Ferrous iron transport protein A (FeoA), here from Rhodobacterales, is a small protein involved in bacterial iron uptake. The site in question is made mostly of loops, with some help from helices and a strand.

Target sequence: MMNARQMPLAFAPEEARLAVTGLAGCKEMQKRLSEMGLHVGGEVKVIRGCVTGPLLLAVGKSRLALGQEMSRKIFVTPLQDR

The binder is an antibody Fv, with residues numbered sequentially along VH and along VL.

Starting design: VH: QVQLQESGPGLVKPSETLSLTCTVSGFSVSDYLLHWVRQAPGKGLEWLGVIHNEDDTIYNTPFTSRLTISVDTSKNQFSLKLSSVTAADTAVYYCARLESNSFKHWGQGTLVTVSS VL: EIVLTQSPDFQSVTPKEKVTITCRASQSVSGHLHWYQQKPDQSPKLLIKHATTLESGIPSRFSGSGSGTDFTLTINSLEAEDAATYYCQQYLNLPYTFGQGTKLEIK

Here is the predicted structure of the unmutated complex.
Amino acid sequence: MMNARQMPLAFAPEEARLAVTGLAGCKEMQKRLSEMGLHVGGEVKVIRGCVTGPLLLAVGKSRLALGQEMSRKIFVTPLQDR
Amino acid sequence: QVQLQESGPGLVKPSETLSLTCTVSGFSVSDYLLHWVRQAPGKGLEWLGVIHNEDDTIYNTPFTSRLTISVDTSKNQFSLKLSSVTAADTAVYYCARLESNSFKHWGQGTLVTVSS
Amino acid sequence: EIVLTQSPDFQSVTPKEKVTITCRASQSVSGHLHWYQQKPDQSPKLLIKHATTLESGIPSRFSGSGSGTDFTLTINSLEAEDAATYYCQQYLNLPYTFGQGTKLEIK
């Protein structure tokens, strides 16, 4: 993980453990993402990636549907197994 | 039926720009992650980059200054331009669609030779 | 970048024998590794997804195992049509990377 590059969520692999490394956009957008449970340092997993329709993201026990605009403003890096 | 087909010149002179087009059918170029992969003769596979939608791209590090991947939605095509080519860029170039984490659908590949 | 190293580079095999090809990653990719088969003048063909899952339409003599850094592709009883080059590919992180390939030939 020490040399892992972050990537927009839109490019992340399905069914991988991911750490949120950054949230882009204005403060309003970042507040909305935080209210949905998306925080820097949080763990997420893509359930269904960028195919027709929104990206489905698992955050804890919740599932969020994210449009292309939001999925480009969330940055992640894969978490490695121990 | 999902199909991808590469097209473009088979011969490019050193220092010029290699330009290829992938024509797709059975899906829209705007709906999927679309990739370019190449294979030098007798060598392994090398990932070049990906485009999502019309403007979200990530390129493999050695190519960031020379590679452009773009989409033409009206023609249902996506393309590759690689500038300042050398003999090291001689390869079979493949377009591919990522689906559920994997490259299940590939074009046939097109050989591009860089030679004087 | 995650480097994948395959072994062996080349193997000549008698039909019906068991073949084992290994792939070692420079860092853990968990189970995020695929295997592809490529015959001469053809595009790669997906064989094994997510280290262990056989792709639809692939003969059951193919299997995959491993996780983390060490992965194995096994062909239990080699057939003549299995002569090809085999590649592992990690998809955990960008850039995607492939192993250097393992060429199998029939004796």

Every structure and outcome here is computed, and none is measured.

At the start, VH L33, V50, H52, D56 and I58 gather around the target's F11, along with VL L94. VH D55 and D56 form salt bridges with target R72, and VH N101 hydrogen-bonds to the backbone of target E14. VL also covers target M7, P13, A16, P78 and D81. Each variant is made from the best design so far, called the template, and compared with it.

## Variant 1: VL H32Y

Q: Would trading the template for the VL H32Y variant improve our binder?

A: No, the prediction is a setback. Histidine and tyrosine both rest against target A16 from this spot in CDR-L1, so the larger ring finds no new partner. Elsewhere, VL S30 settles against target D81, while VL L94 loses touch with target M7. The extra bulk may shift how VL sits.

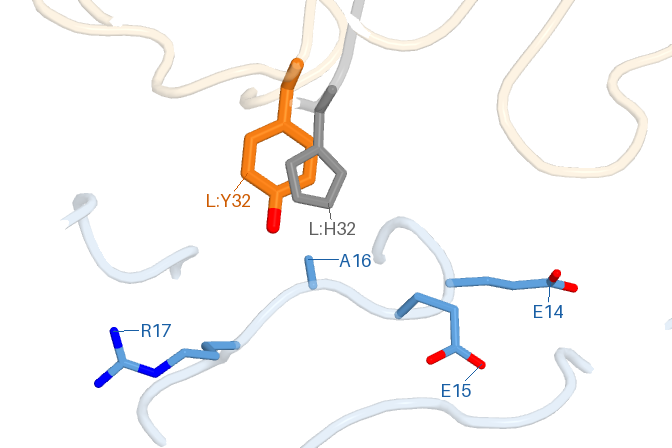
VL H32Y, with the old side chain in gray, the new one in orange, and target E14, E15, A16 and R17 in blue. Here and below, any dashes link polar atoms that lie close in one sampled model; the text counts only contacts that most of the models share.

## Variant 2: VH D56Y

Q: Could you check whether VH D56Y gives the target a stronger partner?

A: No, it gives a far weaker predicted partner. In CDR-H2, the aspartate lies against target F11 and pairs its negative charge with target R72. With tyrosine, the complex cannot be modelled reliably, so the new contacts are unknown. Losing the charge, adding bulk or both could be responsible.

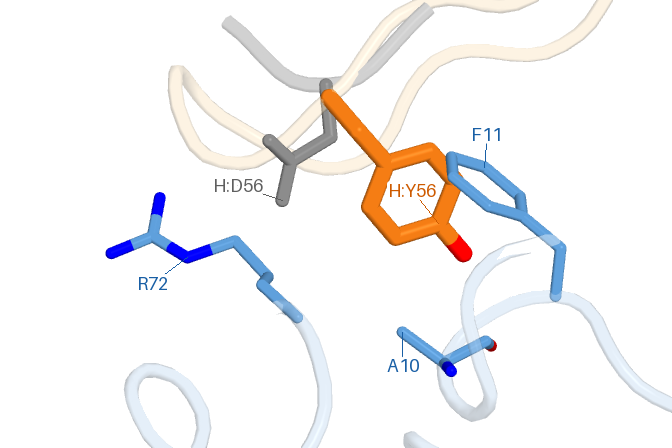
VH D56Y laid onto the template's pose, near target A10, F11 and R72.

## Variant 3: VH V50Y

Q: Does VH V50Y make the complex less stable?

A: Yes, it is predicted to be much less stable. This CDR-H2 valine is a compact part of the hydrophobic surface around target F11. The tyrosine variant has no dependable binding arrangement, perhaps because there is no room for another ring there.

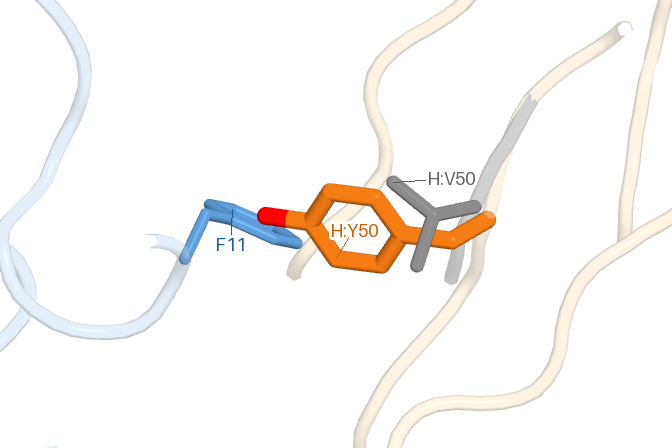
VH V50Y laid onto the template's pose, beside target F11.

## Variant 4: VL S30L

Q: Would moving to VL S30L improve on the template?

A: No, it is a computed step backward. The CDR-L1 serine hydrogen-bonds to target D81, whereas leucine keeps no consistent contact with the target. A hydrocarbon side chain cannot replace that bond, which probably explains the loss.

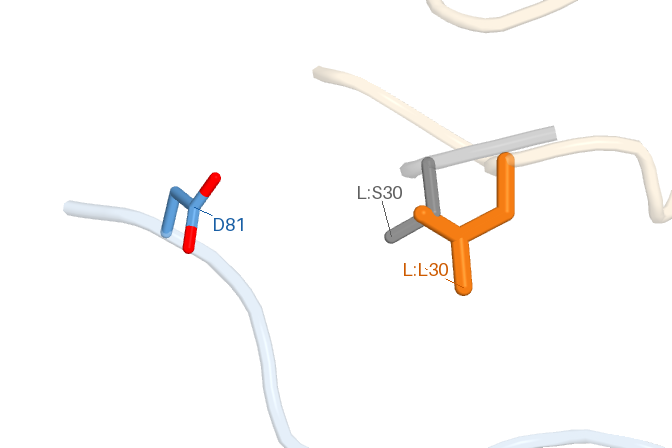
VL S30L and target D81.

## Variant 5: VH S30Y

Q: Does the target get a stronger partner with VH S30Y?

A: No, an equivalent one is predicted. This serine, in CDR-H1, only grazes target Q68. Tyrosine brushes both Q68 and R72 without engaging either firmly, as might be expected at the rim of an interface. The template keeps its serine.

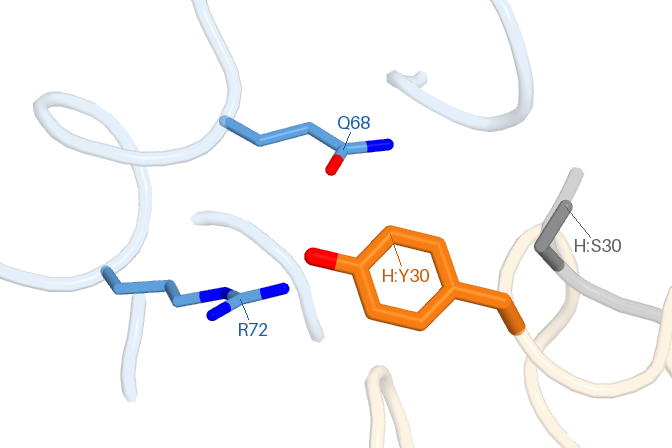
VH S30Y with target Q68 and R72.

## Variant 6: VL L92Y

Q: Does VL L92Y destabilize the association?

A: Yes, modelled stability falls sharply. The CDR-L3 leucine sits against target P78, a natural pairing of nonpolar surfaces. No trustworthy pose emerges with tyrosine. Aromatic rings often suit prolines, but this one may be too long or rigid for the space.

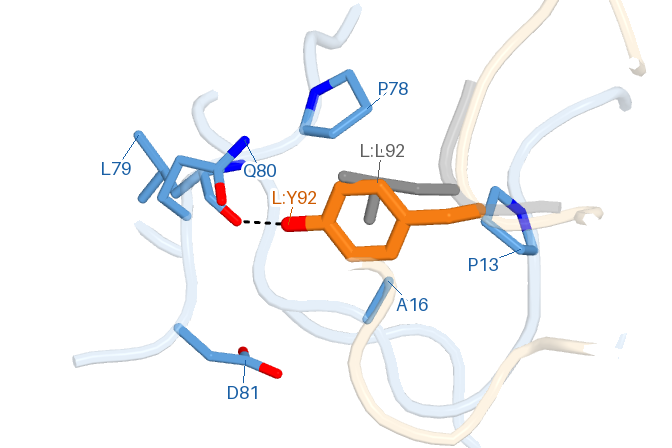
VL L92Y among target P13, A16 and P78 through D81.

## Variant 7: VL Q27Y

Q: Would the VL Q27Y variant be an upgrade?

A: No, the prediction is a sideways move. Glutamine and tyrosine each just skim target Q80 from CDR-L1. VL L94 loses its contact with target M7 at no clear overall cost, and the template stays as it is.

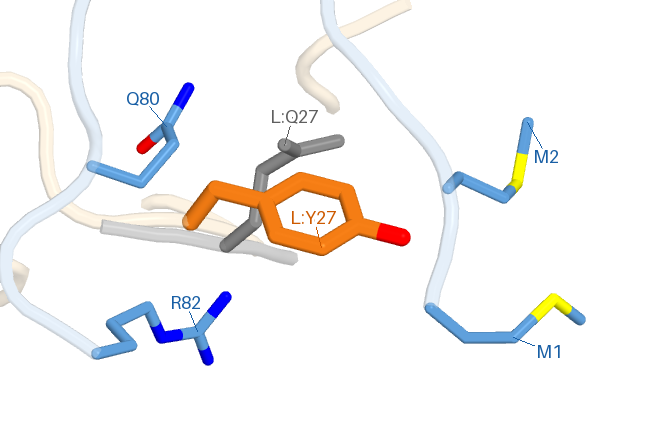
VL Q27Y with target M1, M2, Q80 and R82.

## Variant 8: VH T57V and VL S30L

Q: Could you check whether VH T57V plus VL S30L makes a stronger partner?

A: No, the pair is expected to bind more weakly. VH T57 lightly touches target F11, and valine has no lasting contact. VL L30 does lean on target D81 this time, but without serine's hydrogen bond. The salt bridge from VH D55 to target R72 also disappears. Since VL S30L fares worse alone, the valine's own effect is unclear.

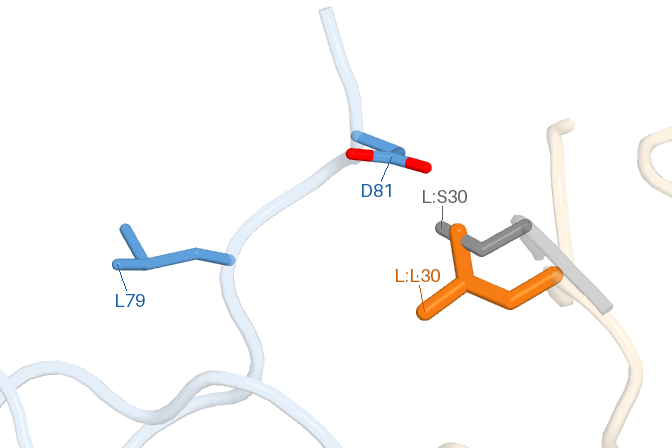
VL S30L beside target L79 and D81.

## Variant 9: VH L33M and VL S30L

Q: Do VH L33M and VL S30L together loosen the complex?

A: Yes, the computed association is less stable. Methionine keeps leucine's contact with target F11, while VL L30 again trades a hydrogen bond to target D81 for simple packing. VH N53 takes over from VH H52 in packing against target Q68, and VL L94 lets go of target M7. Whatever methionine contributes, it does not rescue the VL swap.

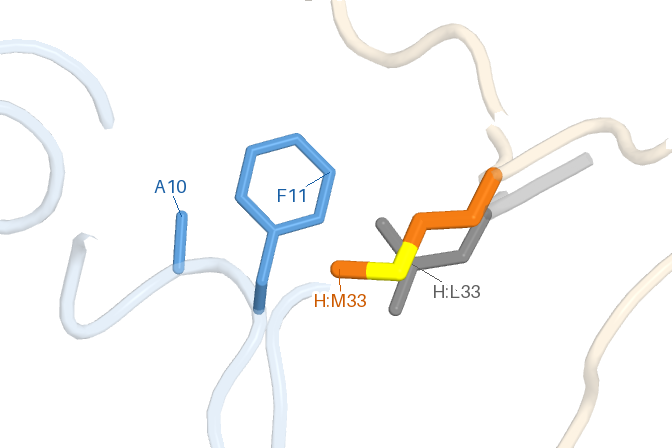
VH L33M beside target A10 and F11.

## Variant 10: VH L33E

Q: Would replacing the template with VH L33E improve binding?

A: No, predicted binding suffers. Glutamate still reaches target F11 from CDR-H1, but placing a charge against that hydrophobic ring probably costs it favorable contact with water. VH H52 also loses its contact with target Q68, and VL S30 its hydrogen bond to target D81.

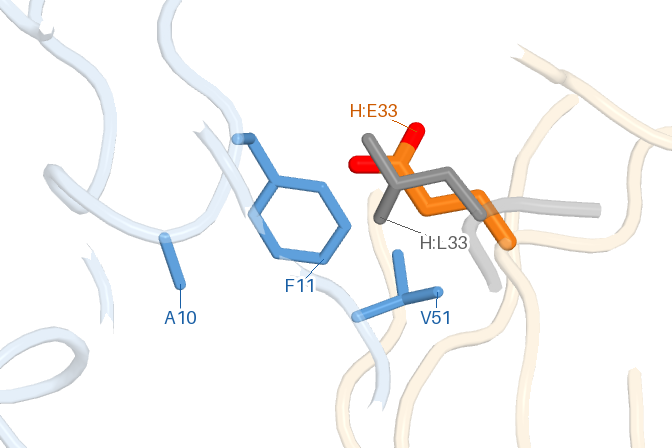
VH L33E with target A10, F11 and V51.

## Variant 11: VH N101S

Q: Is VH N101S a stronger partner than the template?

A: No, it is modelled as far weaker. The CDR-H3 asparagine nestles against target E14 and hydrogen-bonds to its backbone. The serine variant cannot be placed on the target with confidence. Serine is polar too, but may be too short to make the same bond.

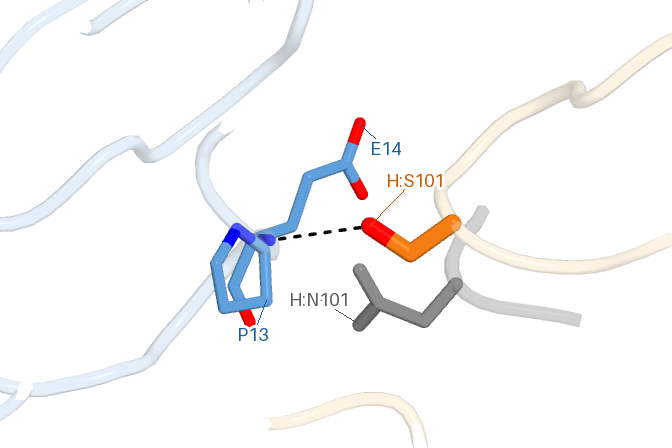
VH N101S beside target P13 and E14.

## Variant 12: VL S30N

Q: Does VL S30N make the association less stable?

A: No, it is predicted to become more stable. Where serine hydrogen-bonds to target D81 alone, asparagine bonds to the backbone of both L79 and D81, and also rests against D81. Leucine is similar in size and fares worse, so the polar amide is the likely advantage. This variant becomes the template.

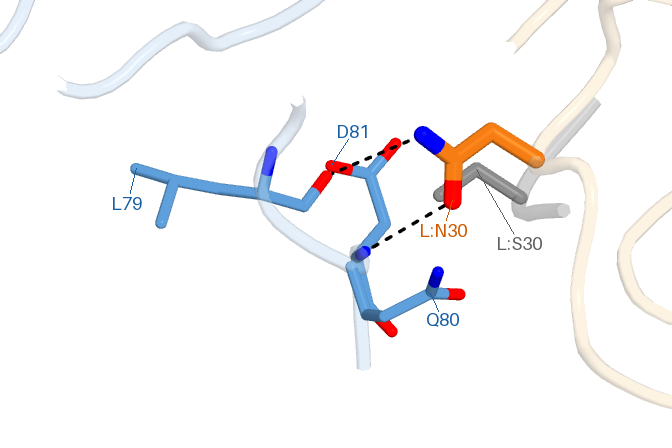
VL S30N with target L79, Q80 and D81.

## Variant 13: VL H32Y on the new template

Q: With VL N30 in place, would VL H32Y improve our binder?

A: No, it is a predicted setback here too. In this template, histidine contacts target P13 and A16 and hydrogen-bonds to the backbone of E14. Tyrosine keeps only A16, and a new hydrogen bond from VL S28 to target Q80 does not make up the difference. The smaller ring seems to fit better in both settings.

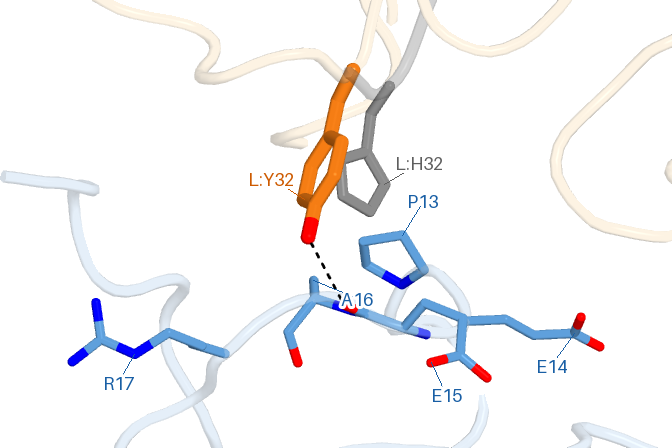
VL H32Y alongside target P13 through R17.

## Variant 14: VH S30T and Y32W

Q: Could you check whether VH S30T with VH Y32W offers the target a stronger partner?

A: No, computed binding is about the same. Threonine, like serine, hardly reaches target Q68, and tryptophan lies against target V51 just as tyrosine does. Both CDR-H1 swaps preserve the general chemistry, and neither is carried forward.

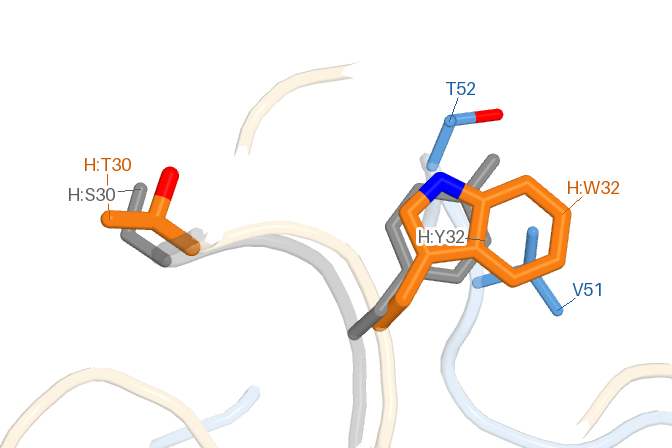
VH Y32W and S30T with target V51 and T52.

## Variant 15: VH N53D and N101Y

Q: Do VH N53D and VH N101Y destabilize the complex?

A: Yes, predicted stability drops steeply. In the template, VH N53 hydrogen-bonds to target Q68, while VH N101 touches target P13 and E14 and bonds to the E14 backbone. The variant yields no reliable structure to inspect. The earlier serine result makes losing N101 a plausible cause, but the new charge at VH 53 could also matter.

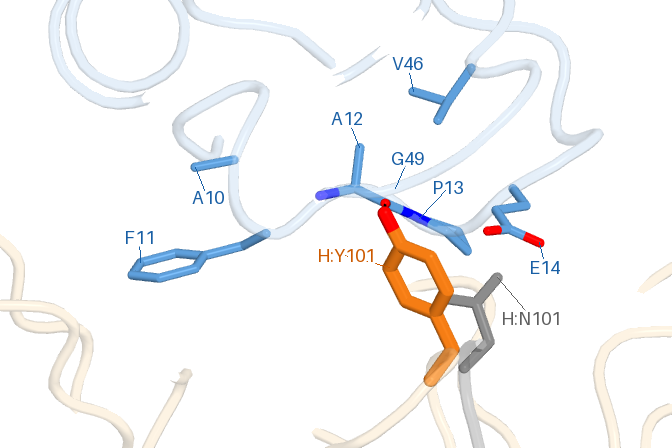
VH N101Y with target A10 through E14, V46 and G49.

## Variant 16: VH N101V and VL Y91I

Q: Would adopting VH N101V and VL Y91I improve on the template?

A: No, the prediction is a large setback. Both original residues contact target P13, and valine's side chain cannot reproduce asparagine's hydrogen bond to target E14. The variant's position on the target is uncertain. Losing VH N101 is again a suspect, though the two swaps cannot be separated.

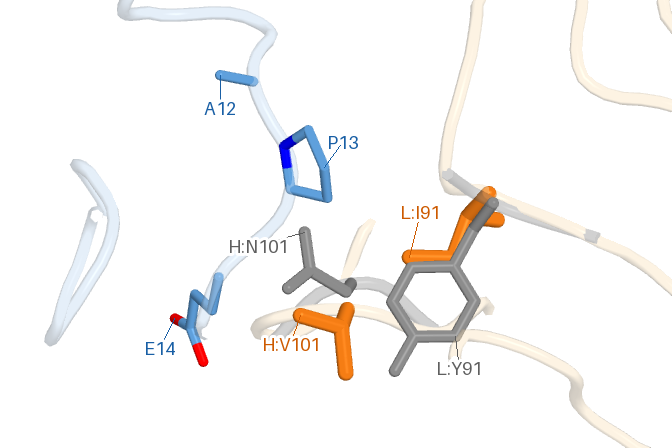
VH N101V and VL Y91I laid onto the template's pose, near target A12, P13 and E14.

## Variant 17: VL Y91S

Q: Does VL Y91S give the target a stronger partner?

A: Yes, a stronger one is predicted. The CDR-L3 tyrosine presses against target P13, while serine scarcely meets it, and VL H32 loses its hydrogen bond to the backbone of target E14. These contacts do not explain the gain. The swap joins VL S30N in the template.

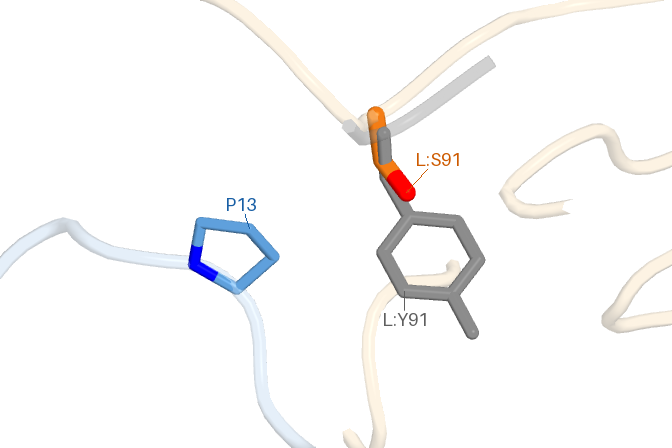
VL Y91S beside target P13.

## Variant 18: VH I58W and S100R

Q: Do VH I58W and VH S100R make the association less stable?

A: No, the modelled association becomes more stable. Isoleucine contacts only target F11, whereas tryptophan also lies against R5 and hydrogen-bonds to the backbone of Q6. In CDR-H3, arginine turns serine's faint touch on target E14 into a salt bridge. The backbone of VH Y59 also gains a hydrogen bond to target R5, and VL L94 picks up contact with target F11. Both swaps look useful, but neither is tested alone, so the credit belongs to the pair. Both are kept.

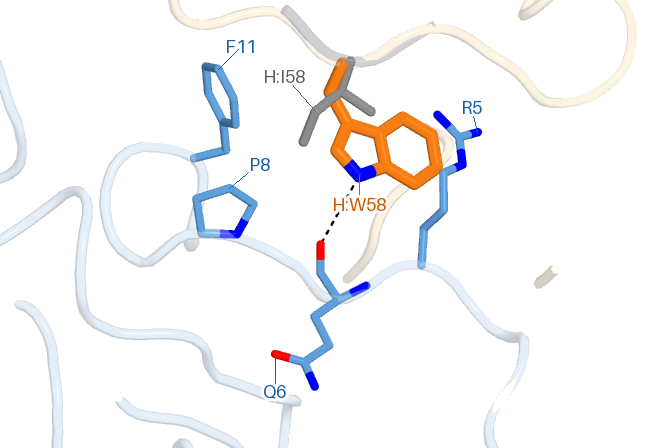
VH I58W with target R5, Q6, P8 and F11.

## The resulting design

The best design combines VL S30N, VL Y91S, VH I58W and VH S100R. It is predicted to bind far better than the start, and its interface is modelled with confidence.

Final design: VH: QVQLQESGPGLVKPSETLSLTCTVSGFSVSDYLLHWVRQAPGKGLEWLGVIHNEDDTWYNTPFTSRLTISVDTSKNQFSLKLSSVTAADTAVYYCARLERNSFKHWGQGTLVTVSS VL: EIVLTQSPDFQSVTPKEKVTITCRASQSVNGHLHWYQQKPDQSPKLLIKHATTLESGIPSRFSGSGSGTDFTLTINSLEAEDAATYYCQQSLNLPYTFGQGTKLEIK

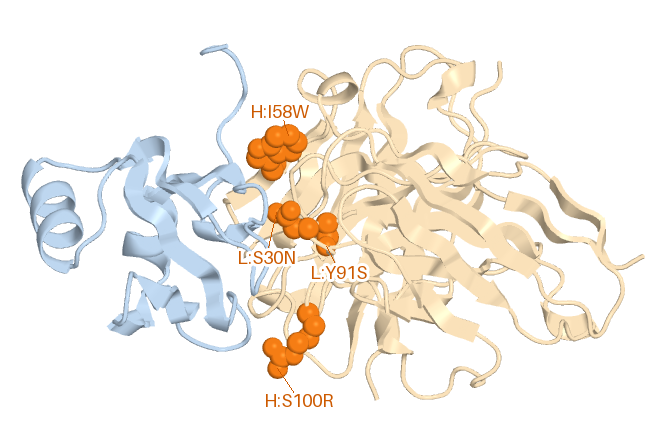
The whole final complex, with the target in pale blue, the binder in pale orange and the side chains that differ from the start as orange spheres.

## What this target wants

The predictions favor a snug, largely nonpolar surround for target F11, built from VH L33, V50, H52 and W58 and VL L94, with acidic VH D56 beside it to meet target R72. They also favor leucine at VL 92 against target P78 and histidine at VL 32 against target P13 and A16.

Along the target's loops, they favor amides that can reach the backbone: VH N101 for target E14, and VL N30 for target L79 and D81. Tryptophan at VH 58 and arginine at VH 100 are favored together, extending the contact to target R5 and Q6 and matching the charge of E14. At VL 91, small serine is preferred to tyrosine, for reasons that remain unclear.

The swaps tried at VH 30, VH 32 and VL 27 make little predicted difference. The predictions argue against replacing VH N101, putting a negative charge at VH 33 or using leucine at VL 30. They also discourage bulky tyrosine at VH 50, VH 56, VL 32 and VL 92, where smaller side chains already meet the target.